The target was a type III effector from Pseudomonadota.

Target sequence: MSSSVETLLFALNLMPEVVAFEQVQAVIEEHYDYTPTRFTNGSGDDMVVNEAGTNEGSCKIFAFAKLHKLTDEQTLACFGHFFRDHVLSNPEGDDHANIRTFMRHSLADVHFDGDALKPKAG

Starting nanobody, numbered sequentially along the chain: EVQVVESGGGLVQPGGSLRLSCAASGFTGSFGDFAVGWYRQAPGNQHERVAIIDDYGRTEYPDSVKGRFTISRDNAKNTGYLQMNSLKSEDTAVYYCALALQEGGFTAAFYWGQGTQVTVSS

Folding the sequences together gives this model.
């Protein structure tokens, strides 16, 4: 039986539409030690600054995406219904700033001040 | 042990039709708890999703096949299907079926088959 990380990565690669935000958060919590970390998303006038301890769902997802070298599409899929149901259904909205900014930029434009996620000792 | 077996591939003329089958066995519970996806890979290309049907029966297709391919399922027979019409040479690929077990909104397990070759040639 594959680990929960391997199951999630297969789903992100082959069936991203079935990935739940809560599943991603649970997998991260099971396998990583999280440290609240400041990160920025996007560039220029469009950049979102996230102070340590804020927007922790986004913090965990972006850190996980960098560790596993996810595509931008796979990274968005990790937001589950927040991306598919809230953001895509309301393209003119101003909620979920990190998702909306990420859609205009890429994972390469996400920068952390430190390591938000460290693998748990085995 | 869960097994996924694709069938129905073969050689077909441009403009022709094929129906692929995805038979599942060895699971407990209901086939209806799975989301079913079809993917294809041609030599030298990345995997392309061509159809998904979720556990609620909702379907999704990329523009490259929309209107030509139809995914369906028969939960009583534990089988998913991909009806491919108006086939073109660019549809030539190995086609894979993937099953994602959905539990409480989570993908709990992921299974995929060995693939079936579809060749569209004069």
């Amino acid at each position: 039986m594959s680990s929960s990380v391997e199951t999630l990565l297969f789903a992100l690669n082959l069936m991203p539409e079935v990935v739940a935000f809560e599943q991603v958060q649970a997998v991260i919590e099971e396998h990583y030690d999280y440290t609240p970390t400041r990160f920025t998303n996007g560039s220029g006038d469009d950049m979102v600054v996230n102070e340590a301890g804020t927007n922790e769902g986004s913090c965990k997802i972006f850190a996980f995406a960098k560790l596993h070298k996810l595509t931008d599409e796979q990274t968005l899929a990790c937001f589950g219904h927040f991306f598919r149901d809230h953001v895509l259904s309301n393209p003119e909205g101003d909620d979920h700033a990190n998702i909306r900014t990420f859609m205009r930029h890429s994972l390469a434009d996400v920068h952390f001040d430190g390591d938000a996620l460290k693998p748990k000792a085995g | 042990e869960v097994q996924v077996v694709e069938s129905g591939g073969g050689l077909v003329q441009p403009g022709g039709s094929l129906r692929l089958s995805c038979a599942a066995s060895g699971f407990t519970g209901s086939f209806g708890d799975f989301a079913v996806g079809w993917y294809r890979q041609a030599p030298g290309n990345q995997h392309e999703r061509v159809a998904i049907i979720d556990d609620y029966g909702r379907t999704e297709y990329p523009d490259s096949v929309k209107g030509r391919f139809t995914i369906s399922r028969d939960n009583a027979k534990n089988t998913g299907y991909l009806q491919m019409n108006s086939l073109k040479s660019e549809d030539t690929a190995v086609y894979y079926c993937a099953l994602a077990l959905q539990e409480g909104g989570f993908t709990a397990a992921f299974y995929w088959g060995q693939g079936t070759q579809v060749t569209v040639s004069s």

All structures and changes in binding described here were predicted by computation, not measured in the laboratory.

## Step 1: p.Phe106Lys

The replacement p.Phe106Lys altered a binder CDR3 residue whose ring lay against Glu22, Gln23 and Ala26 of a target helix. It gave a predicted loss and was discarded. The variant could not be placed reliably on the target; lysine probably made a poor substitute for the broad ring, despite the nearby glutamate.

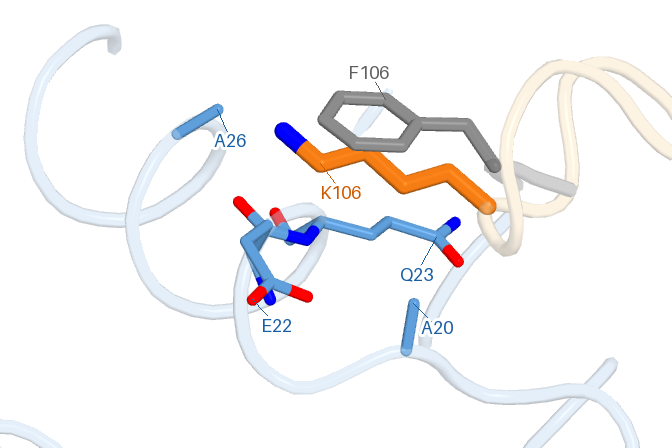
Binder p.Phe106Lys overlaid on the earlier pose, with the old side chain gray, the new one orange, and target Glu22, Gln23 and Ala26 blue. Dashes in these pictures mark polar contacts in a single prediction; the text counts only contacts that most of the models share.

## Step 2: p.Gly37Val

In CDR1, p.Gly37Val added a branched side chain where glycine had only grazed target Met15. The modelled interaction became weaker, so glycine stayed. No dependable binding geometry emerged, but valine may have taken up room needed by the methionine.

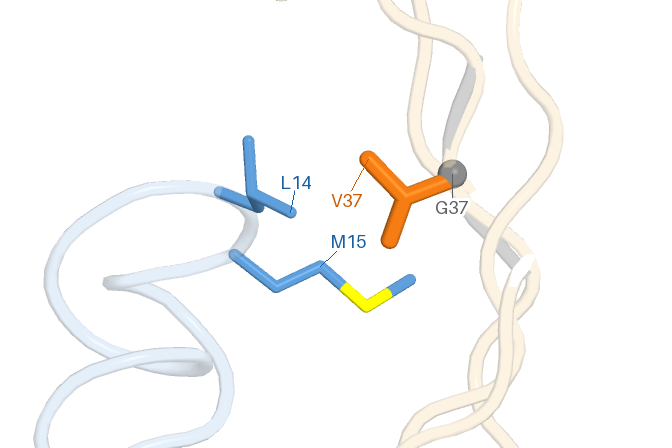
Binder p.Gly37Val overlaid on the earlier pose, beside target Leu14 and Met15.

## Step 3: p.Phe110Arg

Binder Phe110, changed by p.Phe110Arg, had covered target Phe10, Ala11, Leu14 and Met15. The replacement was computed to be unfavorable and was dropped. The complex was left uncertain, plausibly because a charged group was ill suited to this nonpolar patch.

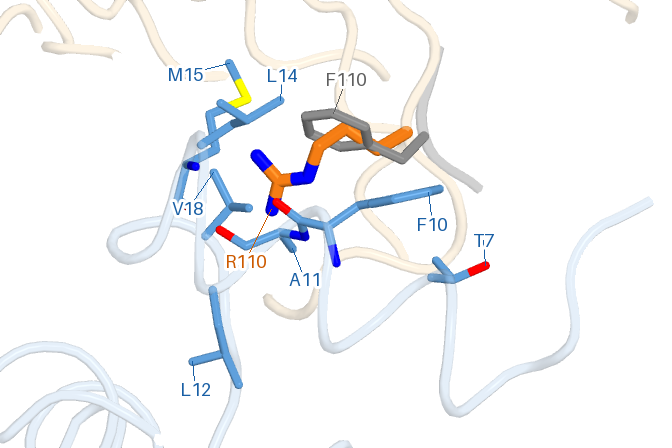
Binder p.Phe110Arg overlaid on the earlier pose, among target Phe10, Ala11, Leu14 and Met15.

## Step 4: p.Thr107Met

The replacement p.Thr107Met removed a CDR3 threonine that hydrogen-bonded to the backbone of target Val18 and, through its own backbone, to target Gln23. Predicted affinity was lower, and the starting design was retained. No trustworthy arrangement was obtained, although methionine may simply have been too long for the site.

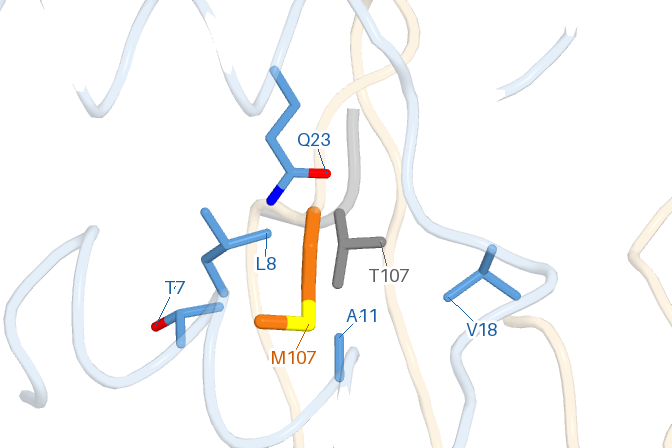
Binder p.Thr107Met overlaid on the earlier pose, near target Ala11, Val18 and Gln23.

## Step 5: p.Gly105Phe

With p.Gly105Phe, an aromatic residue replaced a CDR3 glycine that brushed target Ala20. A predicted loss followed, and the variant was set aside. Its position on the target was unresolved; added bulk or reduced backbone freedom could have disturbed the loop.

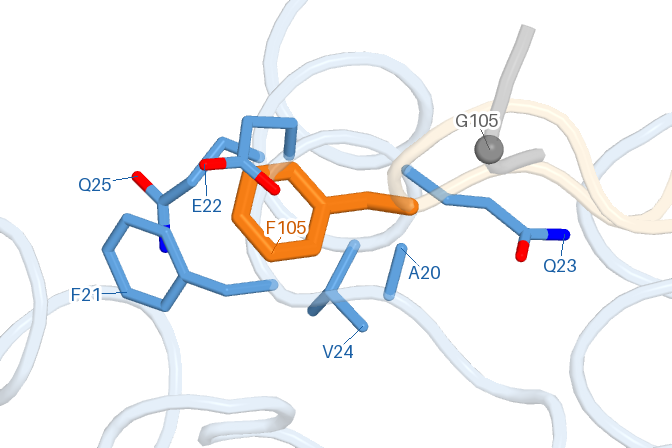
Binder p.Gly105Phe overlaid on the earlier pose, alongside target Ala20 through Gln25.

## Step 6: p.Ala109His

The CDR3 replacement p.Ala109His enlarged a residue in marginal contact with target Thr7. It weakened the modelled interaction and was not kept. Histidine's contacts could not be assigned with confidence, leaving the cause unclear.

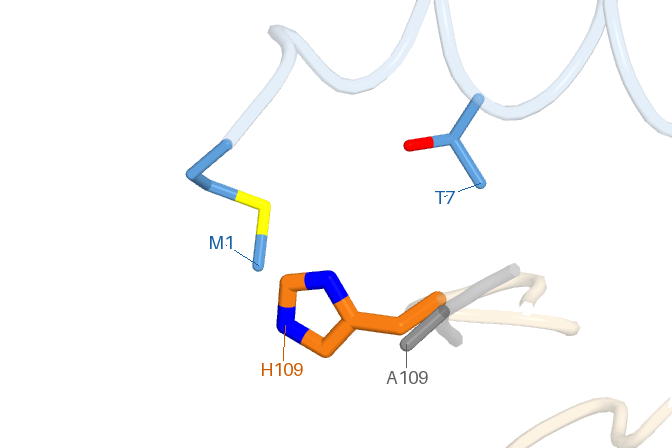
Binder p.Ala109His with target Met1 and Thr7.

## Step 7: p.Thr107Val

In p.Thr107Val, a methyl group replaced the hydroxyl of binder Thr107, the residue hydrogen-bonded to target Val18 and Gln23. The predicted gain was large, and this became the best design so far.

Valine gave up the bond to the Val18 backbone but rested against target Ala11 and Val18, while its own backbone still bonded to Gln23. Elsewhere, binder Arg49 gained a salt bridge to target Glu73, binder Ala100 met target Met15, and binder Tyr39 lost its hydrogen bond to the Met15 backbone. Taken with the methionine result, this suggested a site suited to a side chain both nonpolar and compact.

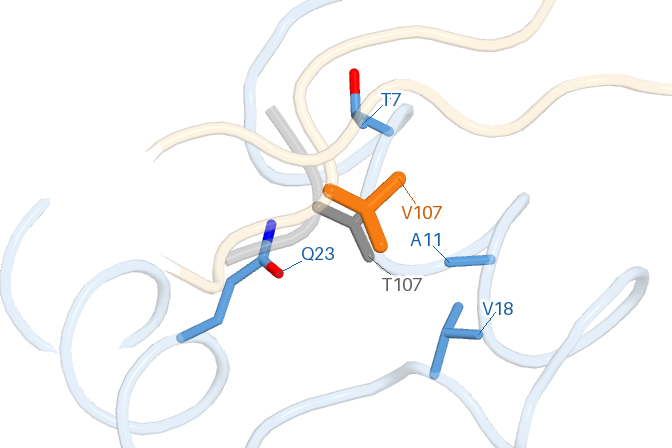
Binder p.Thr107Val with target Thr7, Ala11, Val18 and Gln23.

## Step 8: p.Phe106Leu

On the Val107 background, p.Phe106Leu substituted an aliphatic group for the binder ring lying over target Glu22, Gln23 and Ala26. Predicted affinity was much lower, so phenylalanine remained. As with lysine, no convincing complex was modelled, suggesting that the ring's size and flatness mattered beyond hydrophobicity alone.

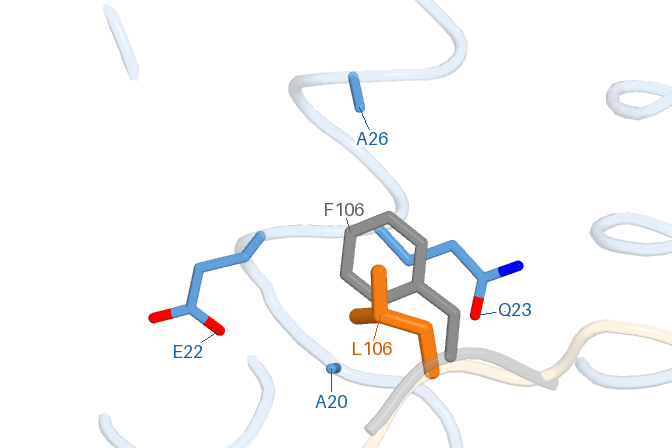
Binder p.Phe106Leu with target Glu22, Gln23 and Ala26.

## Step 9: p.Ala35Gly

The replacement p.Ala35Gly removed a CDR1 methyl group at a position lightly touching target Met15 and Val18. It was computed to be strongly unfavorable and was abandoned. The binding mode became uncertain. Such faint contacts hardly explained the loss, though glycine might have loosened the local backbone.

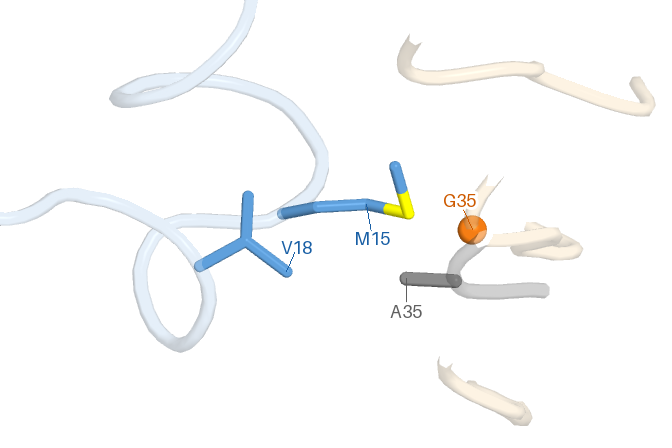
Binder p.Ala35Gly with target Met15 and Val18.

## Step 10: p.Ala100Val

Binder Ala100 sat against target Met15 before p.Ala100Val enlarged it. The modelled interaction became much weaker, and alanine was kept. Although the new contacts could not be established, the extra methyl groups probably crowded an already close fit.

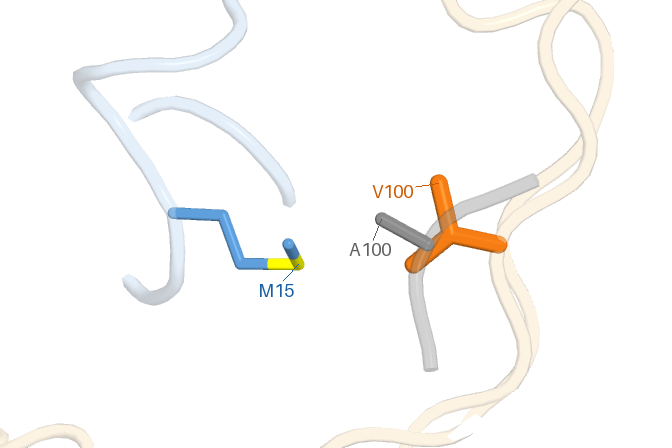
Binder p.Ala100Val with target Met15.

## Step 11: p.Ala98Tyr

At the base of CDR3, p.Ala98Tyr introduced a large ring where alanine had just reached target Leu14 and Met15. The result was a large predicted loss, and the replacement was dropped. The variant had no well-defined placement, perhaps because tyrosine obstructed the approach of these target residues.

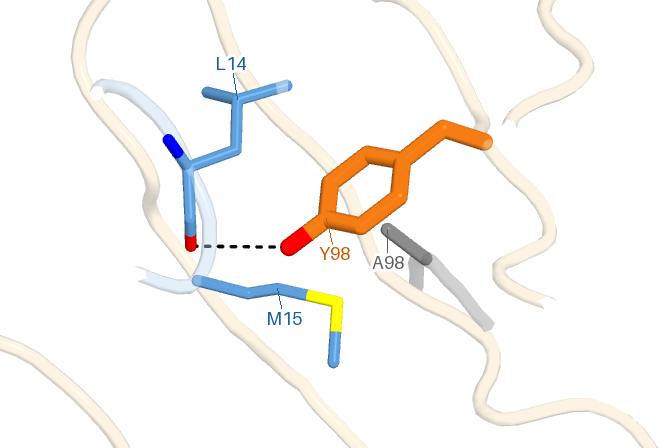
Binder p.Ala98Tyr with target Leu14 and Met15.

## Step 12: p.Gly105Asp

The replacement p.Gly105Asp put a carboxylate on the binder residue skimming target Ala20. It lowered predicted affinity and was not carried forward. Aspartate made only glancing contacts with target Val18, Ala20 and Gln23, while binder Tyr39 lost its contact with target Met15. Since phenylalanine was also disfavored, the loop may have depended on glycine's small size or flexibility.

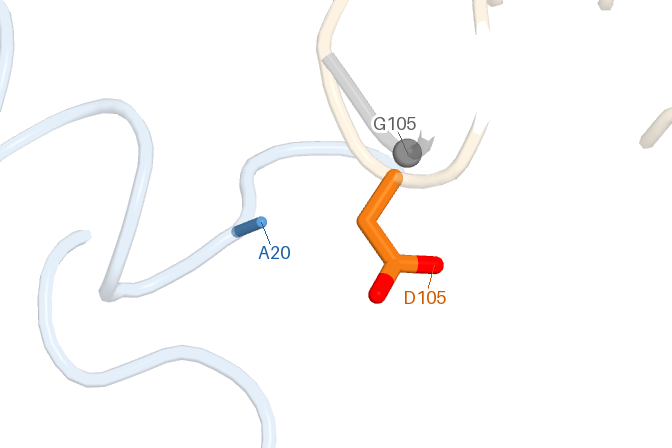
Binder p.Gly105Asp with target Ala20.

## Step 13: p.Val36Tyr

In CDR1, p.Val36Tyr changed a residue at the fringe of target Met15. This was computed to be unfavorable, and valine stayed. Tyrosine engaged Met15 no more closely, and binder Val107 lost contact with target Ala11, hinting at an indirect shift in the interface.

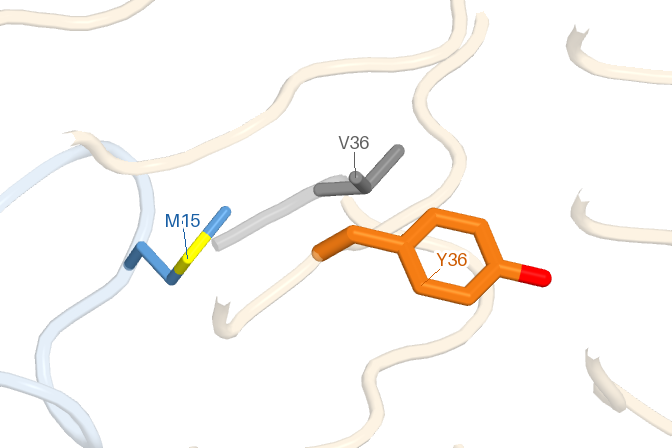
Binder p.Val36Tyr with target Met15.

## Step 14: p.Glu60Tyr

The CDR2 replacement p.Glu60Tyr exchanged a glutamate that lay against target Glu17. The modelled interaction grew stronger, and Tyr60 joined Val107 in the best design so far. Tyrosine contacted target Glu17 and Arg84, although binder Tyr39 no longer rested on target Met15. The gain likely reflected relief of repulsion between the glutamates, possibly helped by the ring's larger surface.

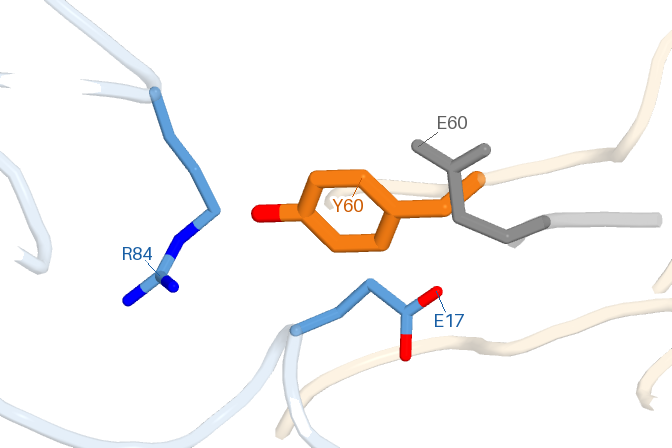
Binder p.Glu60Tyr with target Glu17 and Arg84.

## Step 15: p.Gln102Met

With p.Gln102Met, a nonpolar residue of similar length replaced a CDR3 glutamine hydrogen-bonded to the backbone of target Val18. Predicted affinity was higher, so Met102 was added to the best design so far. Methionine settled against Val18 without the hydrogen bond. As at binder position 107, nonpolar contact apparently outweighed a polar interaction that carried a cost in shedding water.

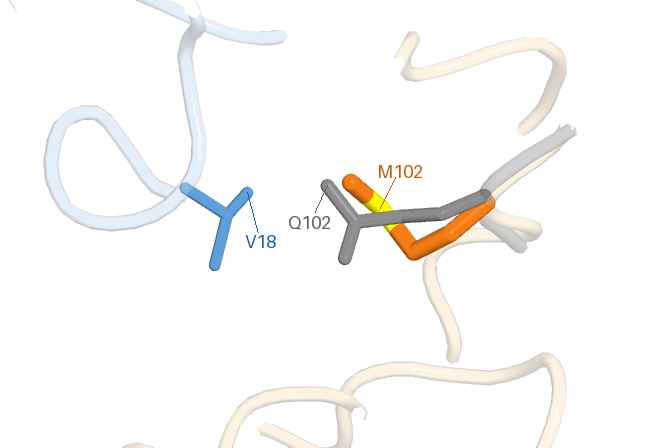
Binder p.Gln102Met with target Val18.

## Step 16: p.Arg58Ser

In CDR2, p.Arg58Ser shortened a residue that formed a salt bridge with target Asp85. Predicted affinity was essentially unchanged, and arginine was retained. Serine made no persistent target contact, which implied that the bridge contributed little, perhaps because water competed for both charges.

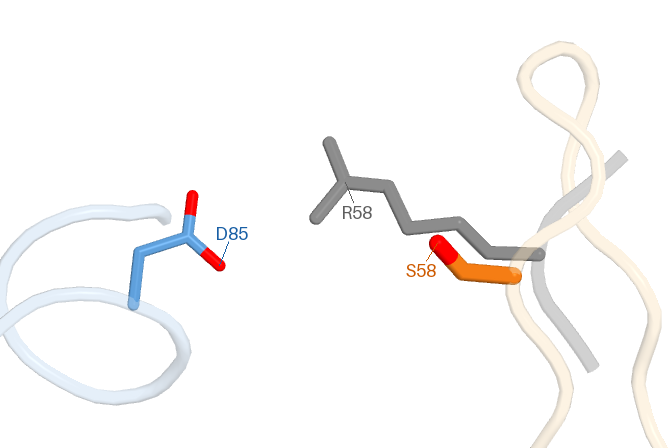
Binder p.Arg58Ser with target Asp85.

## The resulting design and the target's preferences

The best design overall carried p.Glu60Tyr/p.Gln102Met/p.Thr107Val and showed a large predicted gain over the start.

Final sequence: EVQVVESGGGLVQPGGSLRLSCAASGFTGSFGDFAVGWYRQAPGNQHERVAIIDDYGRTYYPDSVKGRFTISRDNAKNTGYLQMNSLKSEDTAVYYCALALMEGGFVAAFYWGQGTQVTVSS

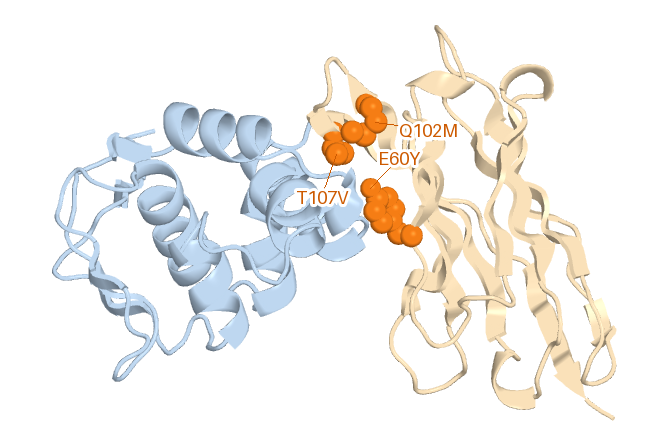
The final complex, with the target pale blue, the binder pale orange, and side chains differing from the start as orange spheres.

The predictions favored a close nonpolar fit around target Phe10, Ala11, Leu14, Met15 and Val18. In the final model, binder Phe110 spanned much of this patch, Tyr39 and Trp112 met Leu14, and Ile52 and Ala100 met Met15. Compact Val107 lay against Ala11 and flexible Met102 against Val18, each preferred to a polar residue of similar size. The aromatic ring of binder Phe106 was favored over both lysine and leucine against target Glu22, Gln23 and Ala26.

Polar contacts accompanied this core: binder Tyr39 bonded to the target Leu14 backbone, the binder Val107 backbone bonded to target Gln23, and binder Arg49 paired with target Glu17 and Glu73. Beside Glu17, neutral tyrosine was preferred to an acid at binder position 60, whereas the salt bridge from binder Arg58 appeared dispensable.

The predictions argued against a charged side chain at binder position 110, a long one at 107, removal of the methyl group at 35, and added bulk at 36, 37, 98, 100, 105 or 109. They favored keeping these last positions at their original size and adding nonpolar contact near target Val18 with little change in side-chain volume.